Mutating a minibinder against a putative AbaA-like regulatory protein

The target is a putative AbaA-like regulatory protein from Actinokineospora, possibly a single domain of it.

Target sequence: MVDGPDEPGADGGPAMAEVVLGVEAPGVPPASDLRRELTRRLADLGPDRLDVLHLVCGEFLANAREHGGGVRGVRVGRTAQPDVLRVEVDDHSPVLPVVMPKDIEAVTGRGMFLVESLSLAWGATPAHEGKTVWAAVPCDPIPPRPVPTDAQSGAQSAG

Starting binder: SRRERRKAIRKAKREEKRLRKKLLKAIKKIEKADDFSDPEKELIISIAISNYYRKVKAIREAVA

Modelled complex:
Amino acid sequence: MVDGPDEPGADGGPAMAEVVLGVEAPGVPPASDLRRELTRRLADLGPDRLDVLHLVCGEFLANAREHGGGVRGVRVGRTAQPDVLRVEVDDHSPVLPVVMPKDIEAVTGRGMFLVESLSLAWGATPAHEGKTVWAAVPCDPIPPRPVPTDAQSGAQSAG
Amino acid sequence: SRRERRKAIRKAKREEKRLRKKLLKAIKKIEKADDFSDPEKELIISIAISNYYRKVKAIREAVA
């Protein structure tokens, strides 16, 4: 079995079980304020995982502003899987994108590529006023790099 | 059945190959990016690799 709970959302990603931060237009603050508030509310993640979260949120926000007609809402929350967060950004684009990494990359440049690299899953779902883009972002401690093979087999002969 | 298991194994192998190609493309793009520092690139790459291994492990367990 790949993961813990079997609770996929309607879009196939893990459902948001606890909202950590949720804002809706016209009350969506500047990105720097969102970052600061997320850091405060998720201080237990440590700096590397917070950096990853901020990169994913930042790309979604930039895409909503540049290509989605602006930000309609933002939600970050915990899932039933304790090591996975869910990020959601709503925009105003009424066109349901077939949001595949290839198609998004062709339209937006580097951004969705980054989200795919940092996320276990991501996608987009239609809404009546636009769409929601979402990502499942791991938040467990980043494991140490594997011990190199020569270190595992003991020390090589000195000089 | 035996036929269905063989089909599942072939599908898993194709998906693994697809994920590996996607990972290698991702690493090249991250390395070429101008808007990340070297430590940021290392972090992003390490996460991408970790995610790849999680997905490959799940694929292999599903057909074991």

Nothing here has been measured; every structure and outcome is a prediction.

The first variant changes binder Ala26 to Asp, Asp35 to Asn, Ile44 to Val and Arg54 to Lys. On the target, Ala26 touches Phe113, Asp35 pairs with Arg110, Ile44 lies against Leu55, Leu114 and Leu118, and Arg54 reaches Leu120 and Asp140. The binder is predicted to bind much less readily than the starting design, which remains the template. No reliable complex emerges, though a charge beside Phe113 and a smaller residue among the leucines are plausible liabilities.

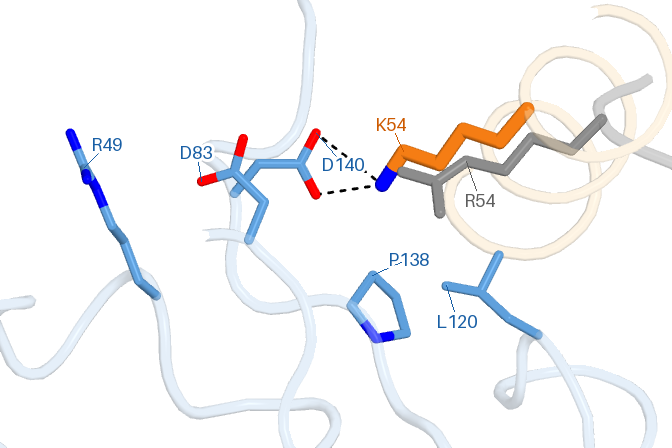
Arg54 to Lys near target Leu120 and Asp140, with the old side chain gray, the new one orange and target residues blue. Here and below, any dashes link polar atoms that lie close in one sampled model; the description keeps to bonds found in a majority of the models.

Next come Lys25 to Trp, Ile47 to Asn and Ala58 to Ile. Only Ile47 has steady partners, target Val52, Leu118 and Ile142. Predicted association is strongly disfavored relative to the template. The placement is uncertain, but a polar amide probably suits that greasy patch poorly.

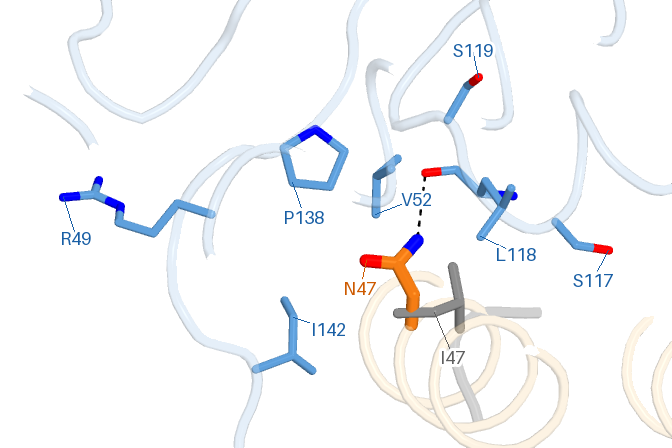
Ile47 to Asn near target Val52, Leu118 and Ile142.

Lys22 to Leu, Ile30 to Gly and Ile44 to Met alter residues that meet target Glu116, Phe113 and the leucine cluster, respectively. Computed affinity worsens greatly. The model cannot settle on a complex; glycine may both remove packing and loosen the binder's first helix.

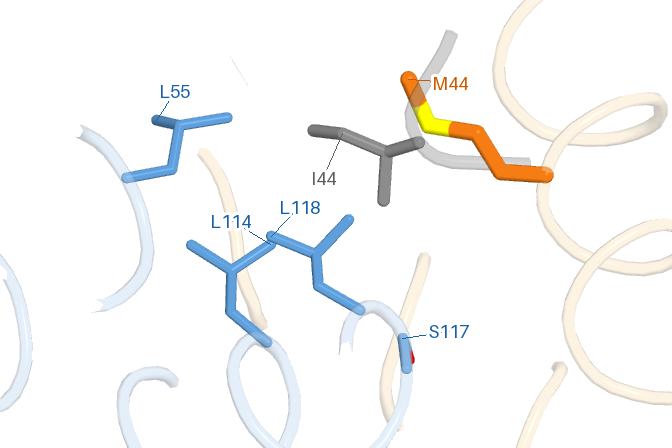
Ile44 to Met, overlaid on the template's pose, near target Leu55, Leu114 and Leu118.

Another variant combines Ala33 to Met, Glu40 to Gln and Leu43 to Gly. The first two lack steady contacts, while Leu43 rests on target Asp48 and Val52. Predicted binding improves greatly, and this becomes the template. Met33 reaches target Leu55, Gln40 hydrogen-bonds to target Asp51, and Gly43 only grazes Asp48. The binder shifts, bringing its Lys29 and Ile30 onto target Leu114 and breaking its Asp35 salt bridge. Less bulk and less negative charge beside the target's aspartates may allow a better seating, though the mutations cannot be credited separately.

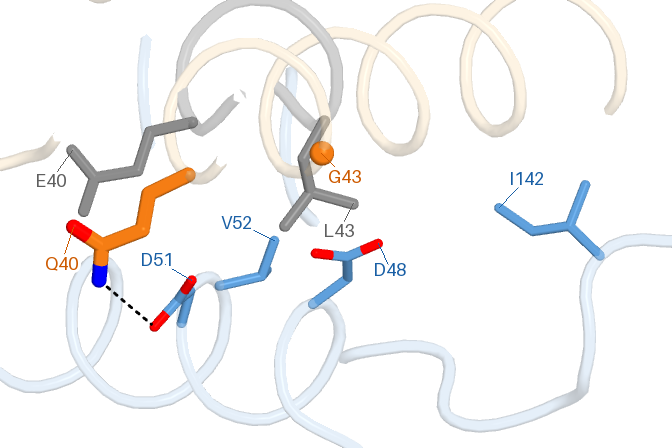
Leu43 to Gly and Glu40 to Gln near target Asp48, Asp51 and Val52.

On this template come Phe36 to Tyr, Ile47 to Leu and Arg54 to Ala. Phe36 now touches target Leu55, Ile47 spans target Asp48, Arg49, Val52 and Ile142, and Arg54 still holds Leu120 and Asp140. The binder is expected to bind far less readily. Tyr36 makes only glancing contact, Leu47 meets target Val52, Pro138 and Ile142, and Ala54 reaches nothing. Losing the arginine's salt bridge and packing is a likely cost.

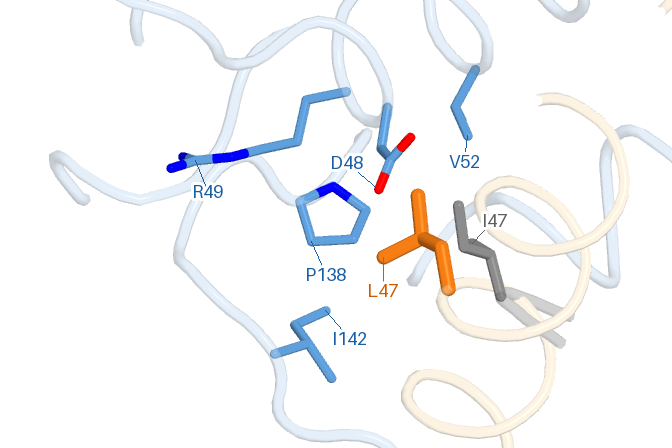
Ile47 to Leu near target Val52, Pro138 and Ile142.

The next mutations are Lys29 to Ile, Ile44 to Trp, Asn51 to Met and Arg54 to Tyr. Lys29 lies on target Phe113 and Leu114, Ile44 on target Asp51, Val52, Leu55 and Leu118, and Asn51 hydrogen-bonds to the target backbone at Ser117 and Leu118; Arg54 pairs with Asp140. Modelled association is disfavored relative to the template. All the new side chains find packing, but the pose moves and binder Met33 and Gln40 disengage. Hydrophobic contact apparently fails to repay the lost hydrogen bonds and salt bridge.

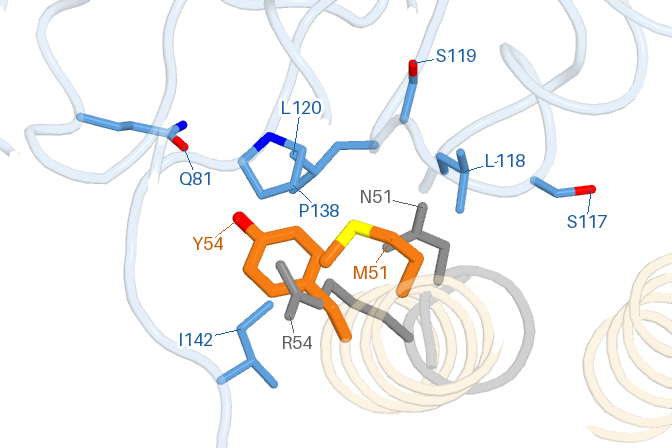
Asn51 to Met and Arg54 to Tyr near target Leu118, Ser119, Leu120 and Pro138.

Lys22 to Val is then combined with Phe36 to Tyr and Ile47 to Leu. The old residues contact target Glu116, Leu55 and the patch around Val52, respectively. Predicted affinity improves, giving a new template. Val22 packs against target Phe113 and Glu116, Tyr36 against target Asp51 and Leu55, and Leu47 against target Arg49 and Val52. The same Tyr36 and Leu47 fared badly alongside Ala54, so the difference lies in keeping Arg54, gaining Val22, or both.

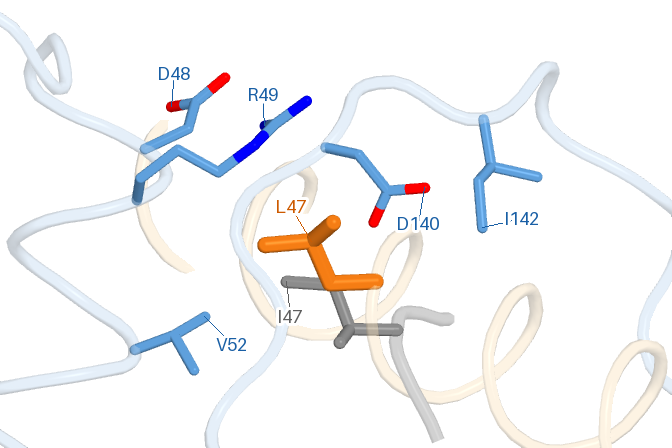
Ile47 to Leu near target Arg49 and Val52.

The following variant carries Arg20 to Lys, Glu31 to Lys, Pro39 to Glu and Leu47 to Ile. Arg20 holds the target's tail at Pro148, Thr149 and Asp150, Leu47 touches Arg49 and Val52, and the others have no steady partner. Binding is predicted to improve, and these mutations are carried forward. Ile47 regains target Asp48 and Ile142, while the other new residues stay clear and tail contacts fall away. Fuller packing at 47 may help, as might removing a proline from the binder's second helix.

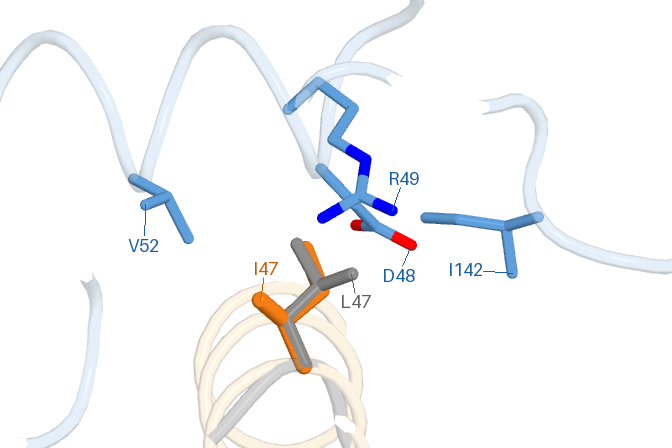
Leu47 to Ile, with the old binder overlaid on the new pose, near target Asp48, Arg49, Val52 and Ile142.

Next are Glu39 to Leu, Glu42 to Val, Ile44 to Thr and Ala48 to Gly. Glu39 is free, Glu42 brushes target Arg145, Ile44 covers the patch around target Leu55, and Ala48 skims target Ser117 and Leu118. The binder is predicted to bind much less readily. It shifts, and Thr44 keeps only Leu118. Threonine is probably too small and polar here, and glycine may weaken the helix.

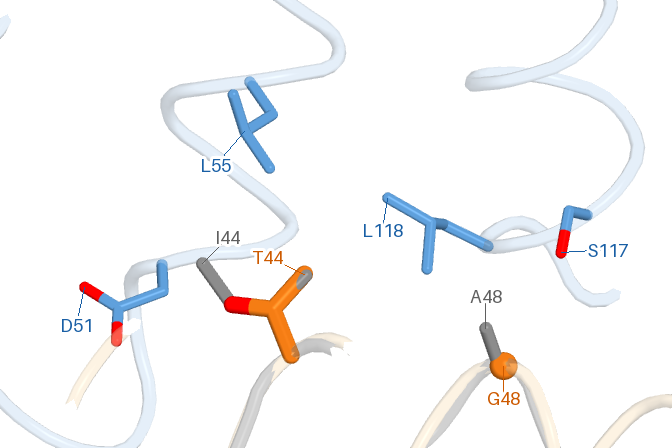
Ile44 to Thr and Ala48 to Gly, with the old binder overlaid on the new pose, near target Leu55, Ser117 and Leu118.

Another combination is Lys21 to Val, Leu23 to Tyr and Lys55 to Gln. Lys21 and Leu23 graze target Ile104 and Ser117, whereas Lys55 lies along target Leu120 and hydrogen-bonds to the backbone of Glu116 and Ser119. Computed association is strongly disfavored. Tyr23 gains backbone hydrogen bonds, but Gln55 merely brushes Glu116, the pose shifts and binder Arg54 loses Asp140. Shorter, neutral glutamine seems unable to replace the lysine.

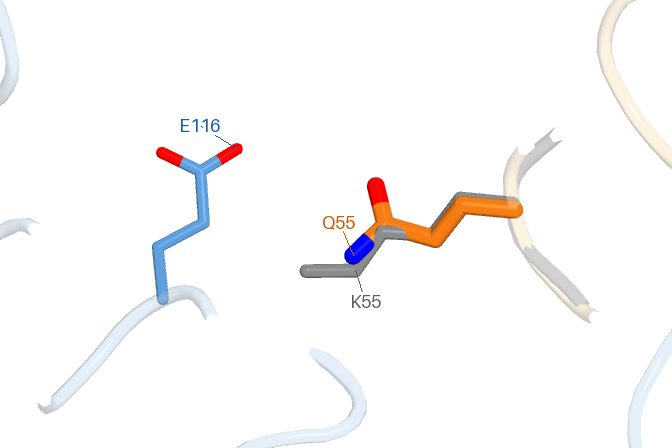
Lys55 to Gln, with the old binder overlaid on the new pose, near target Glu116.

Then come Arg18 to His, Lys21 to Arg and Met33 to Glu. Arg18 forms a salt bridge with target Glu116, Lys21 is marginal, and Met33 touches target Leu55. Expected affinity worsens. In a shifted pose, His18 loses the salt bridge, Arg21 is free and Glu33 sits near target Glu59, where like charges probably repel.

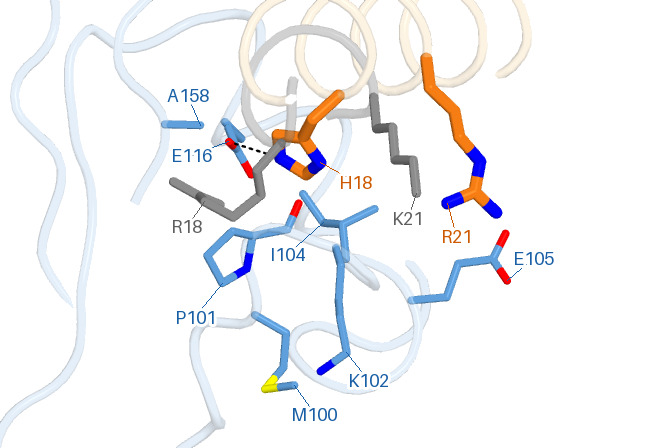
Arg18 to His and Lys21 to Arg near target Met100, Ile104 and Glu116.

The next variant has Ala26 to Ser, Tyr36 to Leu, Asp38 to Glu and Ala48 to Pro. Ala26 touches target Leu114, Tyr36 covers target Asp51 and Leu55, Asp38 is free, and Ala48 skims Ser117 and Leu118. Modelled binding is reduced. Ser26 adds hydrogen bonds and Pro48 packs closer, but Leu36 loses contact and binder Ile44 leaves target Leu118 as the pose moves. The missing ring and a mid-helix proline may outweigh the gains.

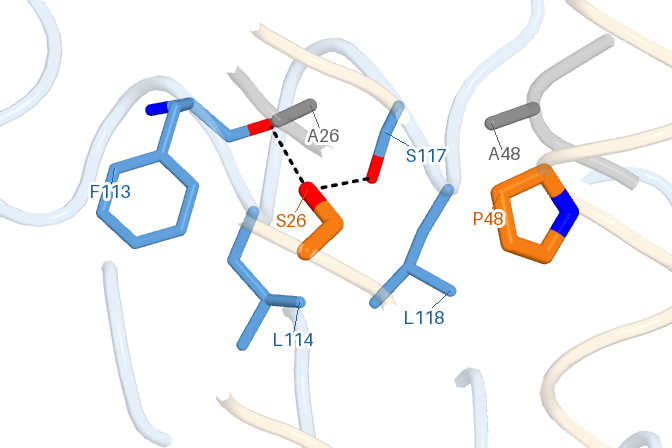
Ala26 to Ser and Ala48 to Pro near target Phe113, Leu114, Ser117 and Leu118.

Leu23 to Ile, Lys29 to Arg and Asn51 to Pro follow. Leu23 grazes target Ser117, Lys29 rests on Phe113 and Leu114, and Asn51 bonds to the target backbone. The binder is expected to bind far less readily. Arg29 pairs with target Glu59 but approaches the like-charged Arg110. Pro51 cannot donate hydrogen bonds and may distort the helix, which would explain why binder Arg54 and Lys55 also lose contacts.

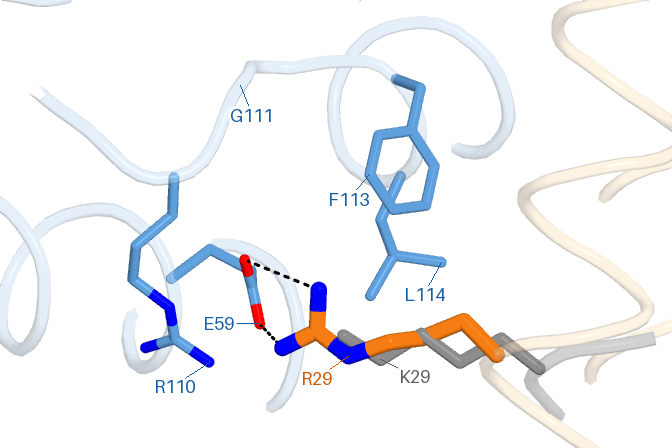
Lys29 to Arg near target Glu59, Arg110 and Phe113.

Next come Glu39 to Lys, Gln40 to Ser and Lys55 to Leu. Glu39 is free, Gln40 now only brushes target Asp51, and Lys55 holds Leu120 and the nearby backbone. Predicted association is disfavored relative to the template. Ser40 hydrogen-bonds to Asp51, but Leu55 of the binder scarcely reaches Leu120, and Arg54 loses its salt bridge. The lysine's length and amino group both appear useful.

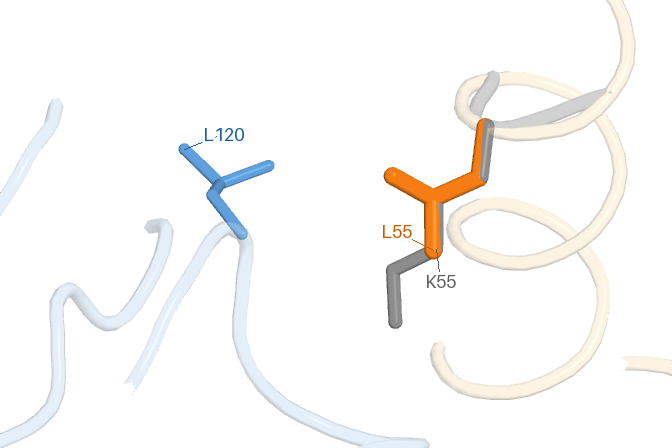
Lys55 to Leu, with the old binder overlaid on the new pose, near target Leu120.

Arg18 to Phe, Ile44 to Trp and Lys55 to Asn replace the residues meeting target Glu116, the Leu55 patch and the backbone near Leu120. Computed affinity worsens greatly. Phe18 finds target Val99 and Met100, and Trp44 retains the isoleucine's partners, but Asn55 makes little contact and binder Tyr36 and Ile47 lose packing. Lost polar anchors and crowding by tryptophan could both contribute.

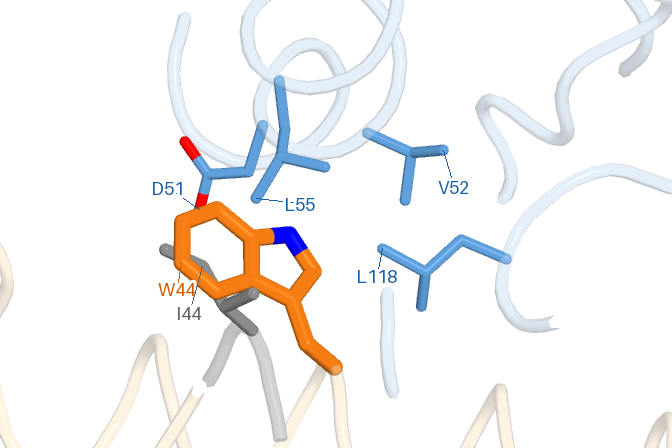
Ile44 to Trp near target Asp51, Val52, Leu55 and Leu118.

Another variant joins Arg18 to Phe, Ile30 to Met, Ile44 to Met and Ile47 to Glu. Arg18 pairs with target Glu116, and the isoleucines pack around target Leu114, Leu55 and Val52. Predicted binding is greatly reduced. No dependable pose results, but a carboxylate between target Val52 and Asp48 would probably be costly.

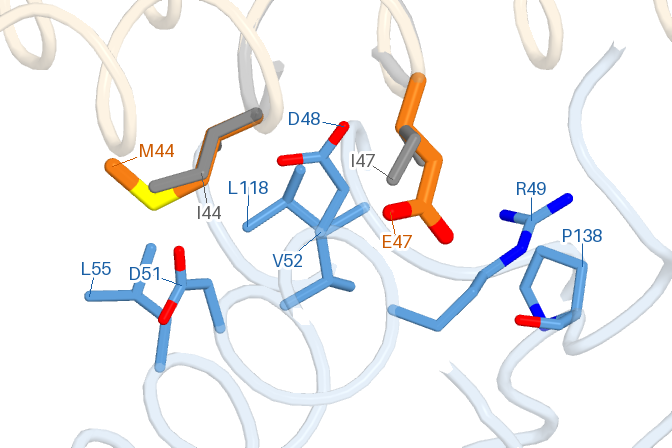
Ile47 to Glu and Ile44 to Met, overlaid on the template's pose, near target Asp48, Val52 and Leu55.

Arg18 to Lys, Leu23 to Phe and Arg54 to Met change residues that pair with target Glu116, graze Ser117, and hold Leu120 and Asp140, respectively. The binder is predicted to bind less readily. Lys18 moves to target Lys102, Phe23 stays marginal, and Met54 keeps only Leu120. Although binder Lys55 now pairs with Glu116, the arginines' lost salt bridges probably count for more.

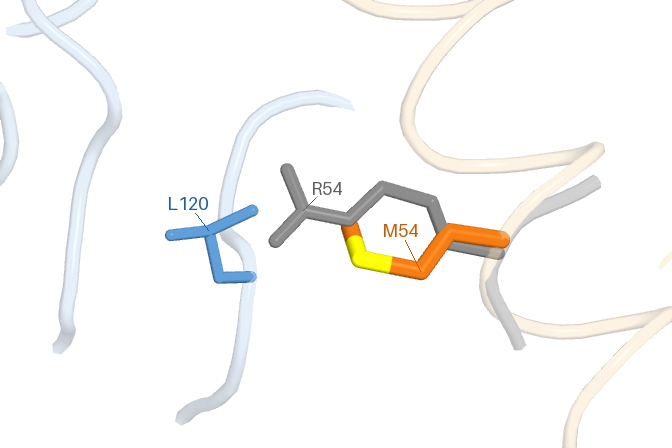
Arg54 to Met, with the old binder overlaid on the new pose, near target Leu120.

The best design is the standing template, with Lys20, Val22, Lys31, Met33, Tyr36, Glu39, Gln40 and Gly43. It is predicted to bind far better than the start, and its interface is modelled with confidence.

Final binder: SRRERRKAIRKAKREEKRLKKVLLKAIKKIKKMDDYSDEQKEGIISIAISNYYRKVKAIREAVA

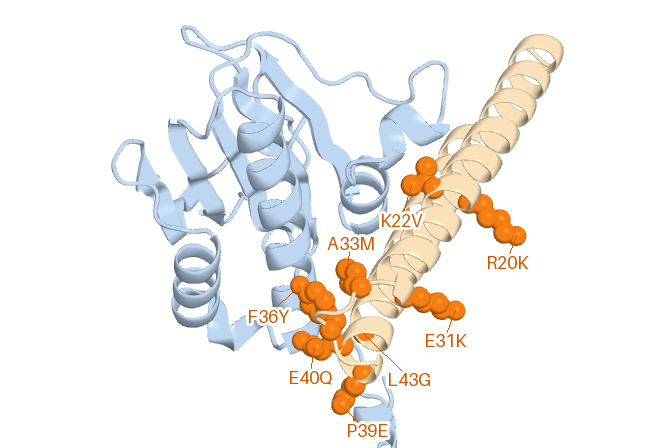
The final complex, with the target pale blue, the binder pale orange and side chains that differ from the start as orange spheres.

Since mutations always came in groups, preferences at single positions are inferences. The predictions favor hydrophobic cover for target Val52, Leu55, Phe113, Leu114 and Leu118. The binder supplies it through Ile44 and Ile47 (leucine is tolerated at 47), Met33 and an aromatic ring at 36, and Val22, Ala26, Ile30 and the stalk of Lys29. Near target Asp48 and Asp51, they favor a tiny residue at 43 and a neutral one at 40.

They also favor keeping the binder's polar anchors: Asn51 and Lys55 for the target backbone from Glu116 to Ser119, Arg54 for Asp140, and Arg18 for Glu116. They argue against trading these for hydrophobic bulk, replacing Ile44, putting polar or acidic residues at 47, placing an acid at 33, or introducing proline into the middle of the second helix.